# Nanobody design against a TIR domain-containing protein

Target, a TIR domain-containing protein from Bacteroidota: MPYLYDVFISYKRGRINEQWLNEIFLPFFENYLDNELPHKPRIFLDTSGLTPGVDFSNELFRSLIYSKCMLSIWSPPYFRRSEWCVKEFLTMQYKQEIHKLGASTVPRTLIWPIVYRDIDPLPDLVKNINYLDYSDYNVVGEAFFKSEKSLKFQEKLQEDICSIVDIINNVPEMHPDFETPEGQANTLKELVTYFETRVGQAGDSIQKPISW

Starting nanobody binder, numbered sequentially along the chain: DVQLVESGGGLVQPGGSLRLSCAASGRTDSIGTMGWFRQAPGKAREFVVAINWNGYINDAVSLEGRFTISRDNAKNTVYLQINSLRPEDTAVYYCASSRIYYRGGPLRPSDMDYWGQGTLVTVSS

Modelled complex:
Amino acid sequence: MPYLYDVFISYKRGRINEQWLNEIFLPFFENYLDNELPHKPRIFLDTSGLTPGVDFSNELFRSLIYSKCMLSIWSPPYFRRSEWCVKEFLTMQYKQEIHKLGASTVPRTLIWPIVYRDIDPLPDLVKNINYLDYSDYNVVGEAFFKSEKSLKFQEKLQEDICSIVDIINNVPEMHPDFETPEGQANTLKELVTYFETRVGQAGDSIQKPISW
Amino acid sequence: DVQLVESGGGLVQPGGSLRLSCAASGRTDSIGTMGWFRQAPGKAREFVVAINWNGYINDAVSLEGRFTISRDNAKNTVYLQINSLRPEDTAVYYCASSRIYYRGGPLRPSDMDYWGQGTLVTVSS
Repeated sequence: MPYLYDVFISYKRGRINEQWLNEIFLPFFENYLDNELPHKPRIFLDTSGLTPGVDFSNELFRSLIYSKCMLSIWSPPYFRRSEWCVKEFLTMQYKQEIHKLGASTVPRTLIWPIVYRDIDPLPDLVKNINYLDYSDYNVVGEAFFKSEKSLKFQEKLQEDICSIVDIINNVPEMHPDFETPEGQANTLKELVTYFETRVGQAGDSIQKPISW
Repeated sequence: DVQLVESGGGLVQPGGSLRLSCAASGRTDSIGTMGWFRQAPGKAREFVVAINWNGYINDAVSLEGRFTISRDNAKNTVYLQINSLRPEDTAVYYCASSRIYYRGGPLRPSDMDYWGQGTLVTVSS
């Protein structure tokens, strides 16, 4: 089963300036990614949290499974006040574990994390994860594009892009557990347990969900 | 860059139907999602429906299935079929596109990268 998307974008809506994401970060990110990939980058964003009554668990799970990697954009509420973002993040961590990635012998991961706004202290879930710090560049408007910060941002992103290109070009083939409806349903059941064992690591203020 | 050109607007009677078209040109291989918004006079621009390039449809549930989007990839064109037209459907209809493949609920104008000039739909009085 082929992947549908190169990058799944995970961020807390309303807590990241949408102008920054859409007018500054994504245009340069897509352009640099396009220069390095053999195909046009396919970038995905899920807005299901805005639609009542949608079966989020099945649709979110499939979108994450069909994505090669995750751009995880961190702000203070990402882990502590967004059950949705934590579920997205943990699903990709589970996927890494199934593919046996992120260990010292195979250090490649499926999550490309950046910091939009500092999180202090980092939650236990991610305290040992290397991230890319973009907190100096989270401004918008015409003044940004004329600034020294804009040049430094572009230089940093152009260098940093190499690591997500490596993730995309070396993503494992779709795991057999994800290829059938039965395998996907079983994996969703395992994810509930996986999430329950790790929710406290995201932050003390997130309550354990009643159900997926 | 992507250029979007709408067509098919006009004056129709209540209960009638209309089909809008939006032709994309330029860097059409960068399009992840394409769709429709509308703006009545004095109102905010509101989401109608969108389709991503792998066929997933986002729609505004409140429109009761009267609005159907379809796509012709060979022509880089999306269509909006509007049935059972009502006076409250009177608006300028805008085509919009984004590089992002969206799934889920309603999109916001800030989610879109490029906009057409709009085509006026008037449901008669």

Every structure and outcome here is a computed prediction, untested by experiment.

## CDR3 and the neighbouring loops

Trial 1. What happens when the binder takes p.Asp29Gly/p.Arg103Ser?

Prediction: Computed binding goes down relative to the starting design. In that design, CDR1's Asp29 rests against target Lys40, while CDR3's Arg103 lies on target Phe44, forms salt bridges with Asp46 and Glu59, and pairs its backbone with Leu45 and Thr47. The variant cannot be placed reliably on the target, and neither mutation can be blamed alone.

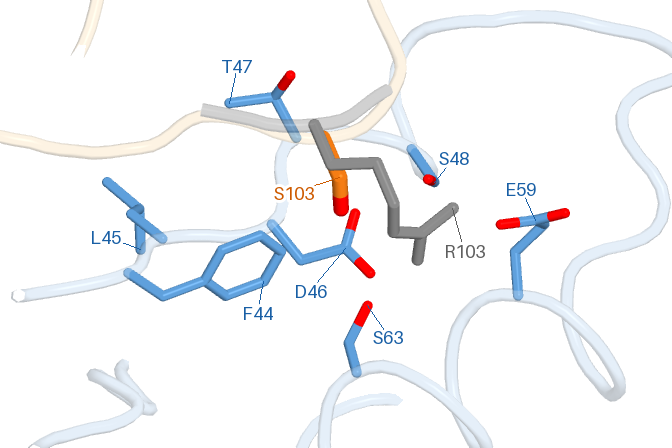
The p.Arg103Ser mutation, overlaid on the earlier pose near target Phe44, Asp46 and Glu59, with the old side chain gray, the new one orange and target residues blue. Only one of the repeated predictions is pictured each time, with dashes for its possible hydrogen bonds; the text goes by what most predictions agree on, which may be fewer bonds.

Trial 2. How does p.Gly104Asn fare?

Prediction: It underperforms the starting design in silico. Binder Gly104 only grazes target Asp46, Thr47 and Ser48, and the asparagine variant has no dependable binding pose. This part of CDR3 may need glycine's small size or backbone freedom.

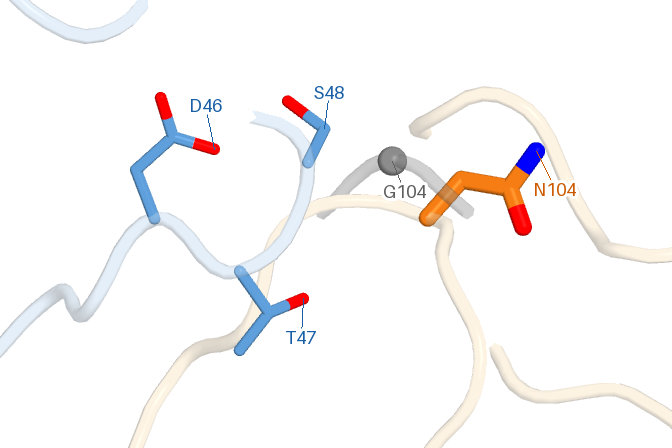
The p.Gly104Asn mutation beside target Asp46, Thr47 and Ser48.

Trial 3. What does p.Arg99His do?

Prediction: Predicted affinity rises, and this variant becomes the incumbent, the design on which further mutations are made. In CDR3, Arg99 touched target Pro27 and formed a salt bridge with Glu30; His99 sits against Glu30 and hydrogen-bonds to it. Binder Asn58 gains a hydrogen bond to target Thr47 and binder Tyr101 settles against target Ile43, though binder Ile100 leaves target Leu45. The shorter side chain may let the loop seat better.

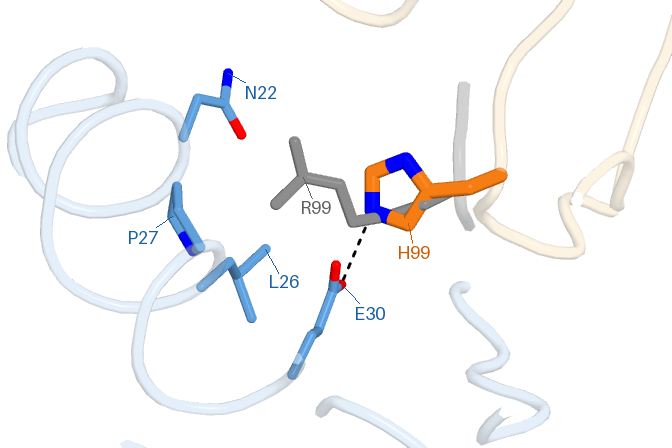
The p.Arg99His mutation with target Leu26, Pro27 and Glu30.

Trial 4. What comes of p.Arg27Ser/p.Asn58Phe?

Prediction: Computed binding is about unchanged, so the incumbent stays. In CDR1, Ser27 removes a positive charge near target Lys40; in CDR2, Phe58 gives up the hydrogen bond to target Thr47. Neither new residue keeps a consistent contact, although binder Tyr56 gains a hydrogen bond to target Glu59. These effects may be minor, or may cancel.

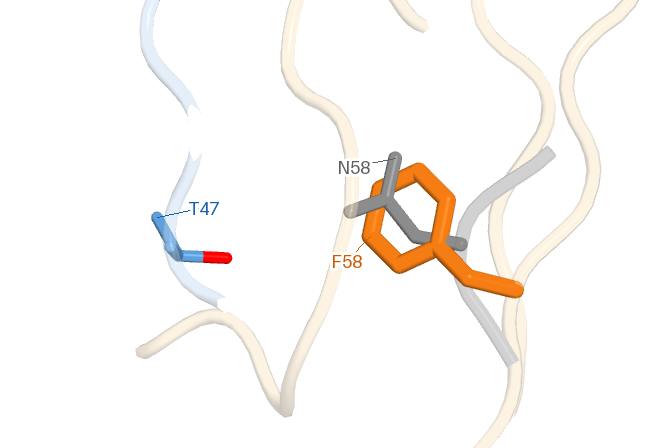
The p.Asn58Phe mutation near target Thr47.

## The CDR3 strand and its flanks

Trial 5. What is the effect of p.Leu107Pro?

Prediction: Predicted affinity falls sharply. CDR3's Leu107 merely brushes target Thr47, yet with proline the binder's placement becomes uncertain. So light a contact hardly explains the loss. Proline restricts the backbone and lacks an amide hydrogen, so it may distort the loop.

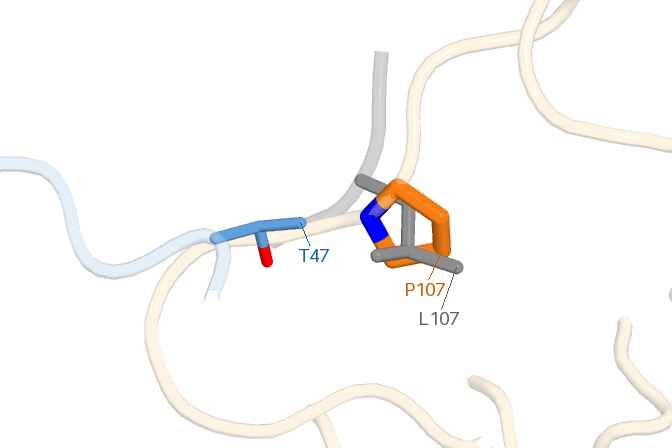
The p.Leu107Pro mutation next to target Thr47.

Trial 6. How does the binder respond to p.Asn52Phe/p.Tyr101Gly?

Prediction: Computed binding goes down steeply. CDR2's Asn52 only skims target Tyr5 and Phe44. CDR3's Tyr101 lies against target Tyr5, Arg42, Ile43 and Phe44, and its backbone pairs with Ile43 and Leu45 like a strand in a sheet. No trustworthy pose emerges for the variant. Losing that aromatic ring is a plausible cause, but the added bulk at binder position 52 could also contribute.

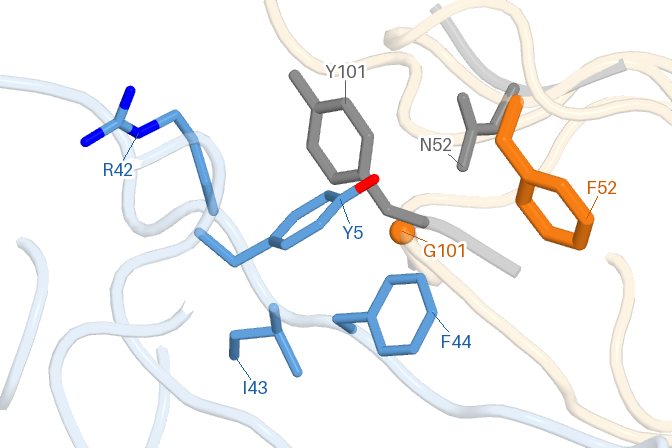
The p.Asn52Phe/p.Tyr101Gly mutations, overlaid on the earlier pose with target Tyr5, Arg42, Ile43 and Phe44.

Trial 7. What about p.Arg108Pro?

Prediction: The variant greatly underperforms the incumbent in silico. CDR3's Arg108 leans on target Glu18 and forms a salt bridge with it, despite the like charge of target Arg13 nearby. Proline cannot make that bridge, and the complex is no longer modelled with confidence. Lost charge, a constrained backbone or both may be responsible.

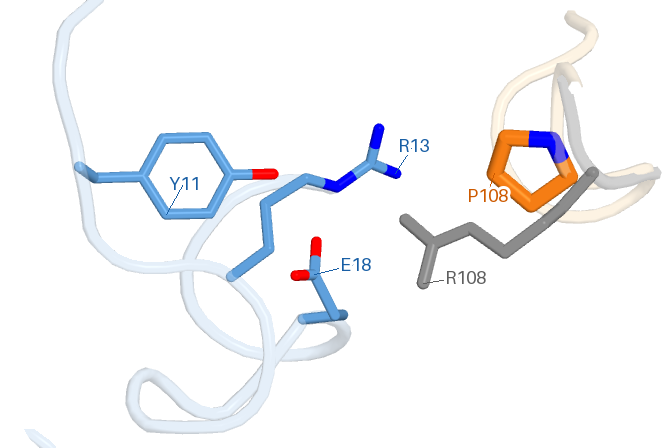
The p.Arg108Pro mutation, overlaid on the earlier pose near target Tyr11, Arg13 and Glu18.

Trial 8. Where does p.Tyr101Gln/p.Arg103Leu lead?

Prediction: Predicted affinity decreases greatly. Glutamine removes the binder's ring from the patch around target Tyr5 and Phe44. Leucine can supply neither the salt bridge to target Asp46 nor the hydrogen bond to target Ser48 that the incumbent's Arg103 makes. The new contacts are too uncertain to describe, and the mutations' effects cannot be separated.

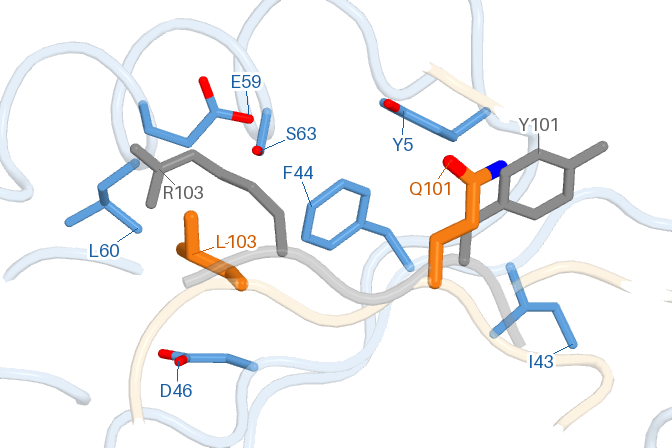
The p.Tyr101Gln/p.Arg103Leu mutations among target Tyr5, Ile43, Phe44, Asp46 and Glu59.

Trial 9. How does p.Tyr56Lys/p.Leu107Tyr compare with the incumbent?

Prediction: Computed binding goes down by a wide margin. CDR2's Tyr56 had only glancing contact with target Tyr5 and Glu59, as did CDR3's Leu107 with target Thr47, and the variant has no reliable placement. The contacts do not explain the result; either residue might help shape the binder's loops.

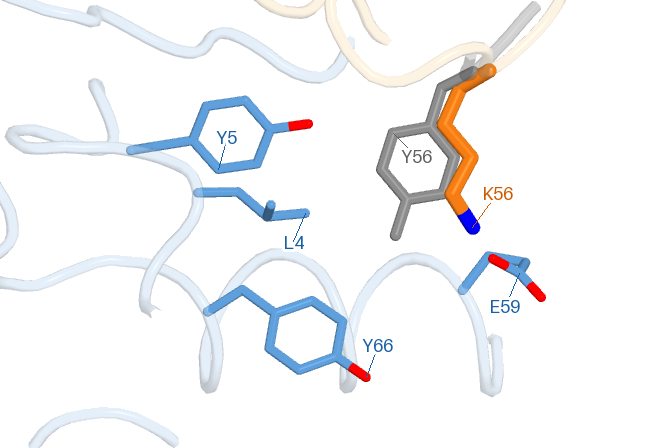
The p.Tyr56Lys mutation, overlaid on the earlier pose with target Leu4, Tyr5, Glu59 and Tyr66.

Trial 10. What follows from p.Ile100Tyr/p.Arg103Gly?

Prediction: Predicted affinity increases, and both mutations join His99 in the new incumbent. Binder Ile100 rested on target Ile43; Tyr100 keeps that contact, reaches target Leu45 and Glu30, and hydrogen-bonds to Glu30. Binder Gly103 has a backbone hydrogen bond to target Thr47, but gives up arginine's backbone pairing and its contacts with target Phe44, Asp46, Ser48 and Glu59.

Elsewhere, binder Gly104 replaces Gly105 in bonding to target Thr47, binder Asn58 loses its bond there, and binder Arg108 loses its packing against target Glu18. Tyrosine plausibly suits a site that is part hydrophobic and part acidic, but the gain belongs to the pair.

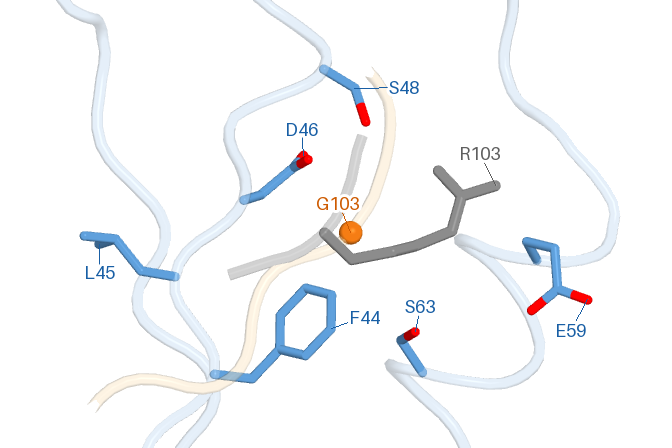
The p.Arg103Gly mutation with target Phe44, Asp46, Ser48 and Glu59.

## CDR2 and the centre of CDR3

Trial 11. What is the effect of p.Asn54Pro?

Prediction: Predicted affinity rises sharply, and Pro54 is carried into the incumbent. CDR2's Asn54 hydrogen-bonded to target Tyr5, whereas proline nestles against both Leu4 and Tyr5. Binder Asn52 now supplies a hydrogen bond to target Tyr5, binder Tyr56 meets target Phe44, and binder Gly103 pairs its backbone with target Thr47. Proline's nonpolar ring seems to suit this patch, and its rigidity may hold CDR2 in a useful shape.

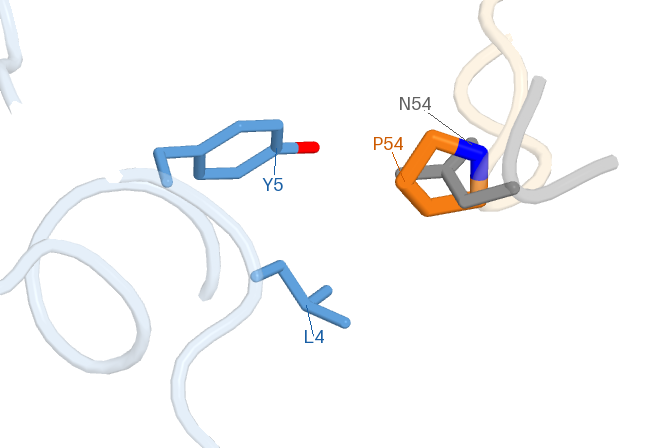
The p.Asn54Pro mutation beside target Leu4 and Tyr5.

Trial 12. What does p.Gly103Ile do?

Prediction: Computed binding goes down heavily. Isoleucine keeps glycine's backbone bonds to target Leu45 and Thr47 and adds contact with target Phe44, Asp46, Glu59 and Leu60, while binder His99 gains packing against target Glu30. In CDR2, however, Asn52 loses its bond to target Tyr5, Pro54 leaves target Leu4, and Tyr56 leaves target Phe44. The branched side chain may crowd CDR2 away, costing more than its own contacts return.

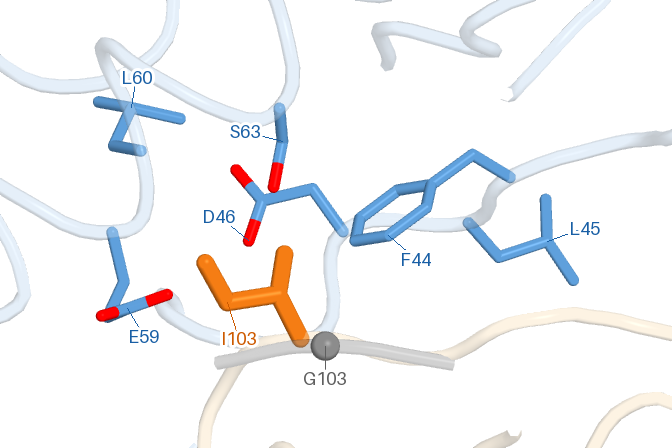
The p.Gly103Ile mutation among target Phe44, Asp46, Glu59 and Leu60.

Trial 13. How does p.Tyr102Arg fare?

Prediction: In silico, it underperforms by a large margin. Binder Tyr102 covers target Leu45 and Thr47, but arginine retains only Leu45, and binder Gly103 loses its backbone pairing with that residue. A flat ring may brace this stretch of CDR3 better than a flexible, charged chain.

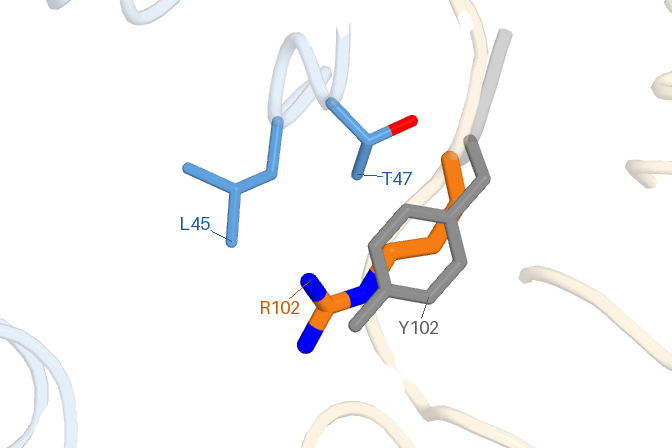
The p.Tyr102Arg mutation with target Leu45 and Thr47.

Trial 14. What happens with p.Tyr100Gly?

Prediction: Predicted affinity falls far below the incumbent's. Binder Tyr100 fits against target Leu26, Glu30, Ile43 and Leu45 and hydrogen-bonds to Glu30. Glycine scarcely reaches Ile43 and Leu45, and binder Tyr101 also loses contact with target Phe44. This suggests that Tyr100 both fills its own site and steadies its neighbour.

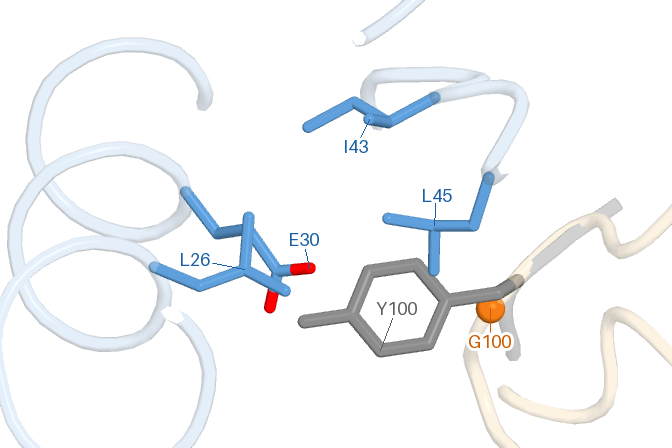
The p.Tyr100Gly mutation near target Leu26, Glu30, Ile43 and Leu45.

Trial 15. What comes of p.Asn52Gly?

Prediction: Predicted affinity decreases steeply. Binder Asn52's hydrogen bond to target Tyr5 disappears, and glycine makes no lasting contact. The binder shifts: its Pro54 leaves target Leu4 and Tyr5, its Tyr56 leaves target Phe44, and its Arg27 approaches the like-charged target Lys40. Asn52 appears to position CDR2 as a whole.

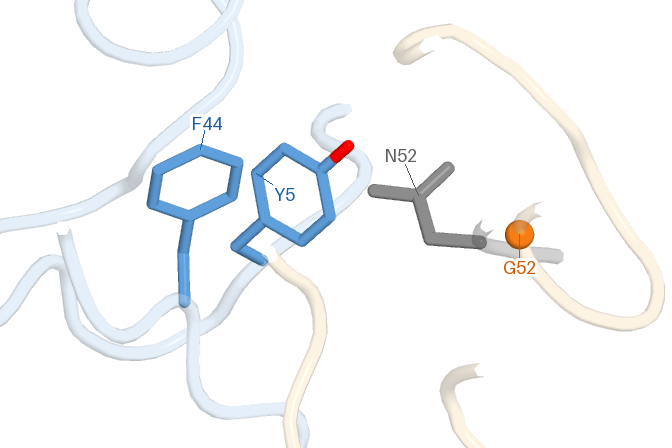
The p.Asn52Gly mutation beside target Tyr5 and Phe44.

## The whole interface

The best design carries p.Asn54Pro/p.Arg99His/p.Ile100Tyr/p.Arg103Gly. It far outperforms the starting nanobody in silico, and its interface is modelled with confidence.

Its sequence: DVQLVESGGGLVQPGGSLRLSCAASGRTDSIGTMGWFRQAPGKAREFVVAINWPGYINDAVSLEGRFTISRDNAKNTVYLQINSLRPEDTAVYYCASSHYYYGGGPLRPSDMDYWGQGTLVTVSS

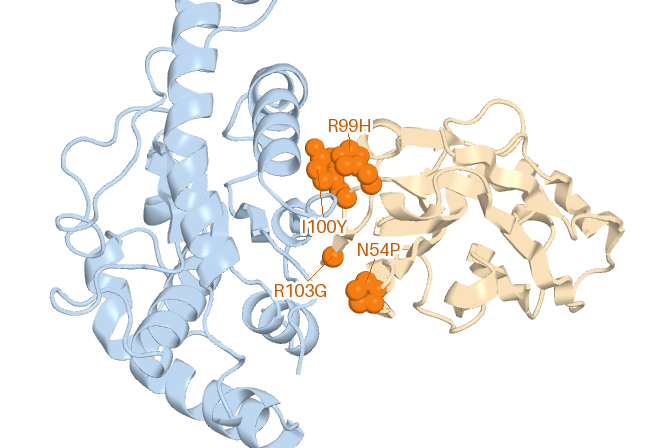
The final complex, with the target pale blue, the binder pale orange and side chains that differ from the start as orange spheres.

The predictions favor a CDR3 that pairs its backbone, through binder positions 101 and 103, with the target stretch from Ile43 to Thr47. Aromatic side chains accompany that pairing. Binder Tyr100 links a hydrophobic patch to target Glu30, and binder Tyr102 covers target Leu45 and Thr47. Binder Tyr101 lies against target Tyr5 and Phe44, though it was only replaced alongside other mutations. Histidine is favored over arginine at binder position 99, facing target Glu30, and arginine over proline at 108, facing target Glu18.

In CDR2, the predictions favor Asn52 hydrogen-bonding to target Tyr5 and a compact, nonpolar Pro54 against target Leu4 and Tyr5, an arrangement in which binder Tyr56 reaches target Phe44.

They disfavor stripping the rings from the binder's central tyrosines, glycine at 52, asparagine at 104, and proline at 107 or 108. With CDR2 seated, they also favor glycine over isoleucine at binder position 103, where extra local contact comes with lost contacts in the adjacent loop.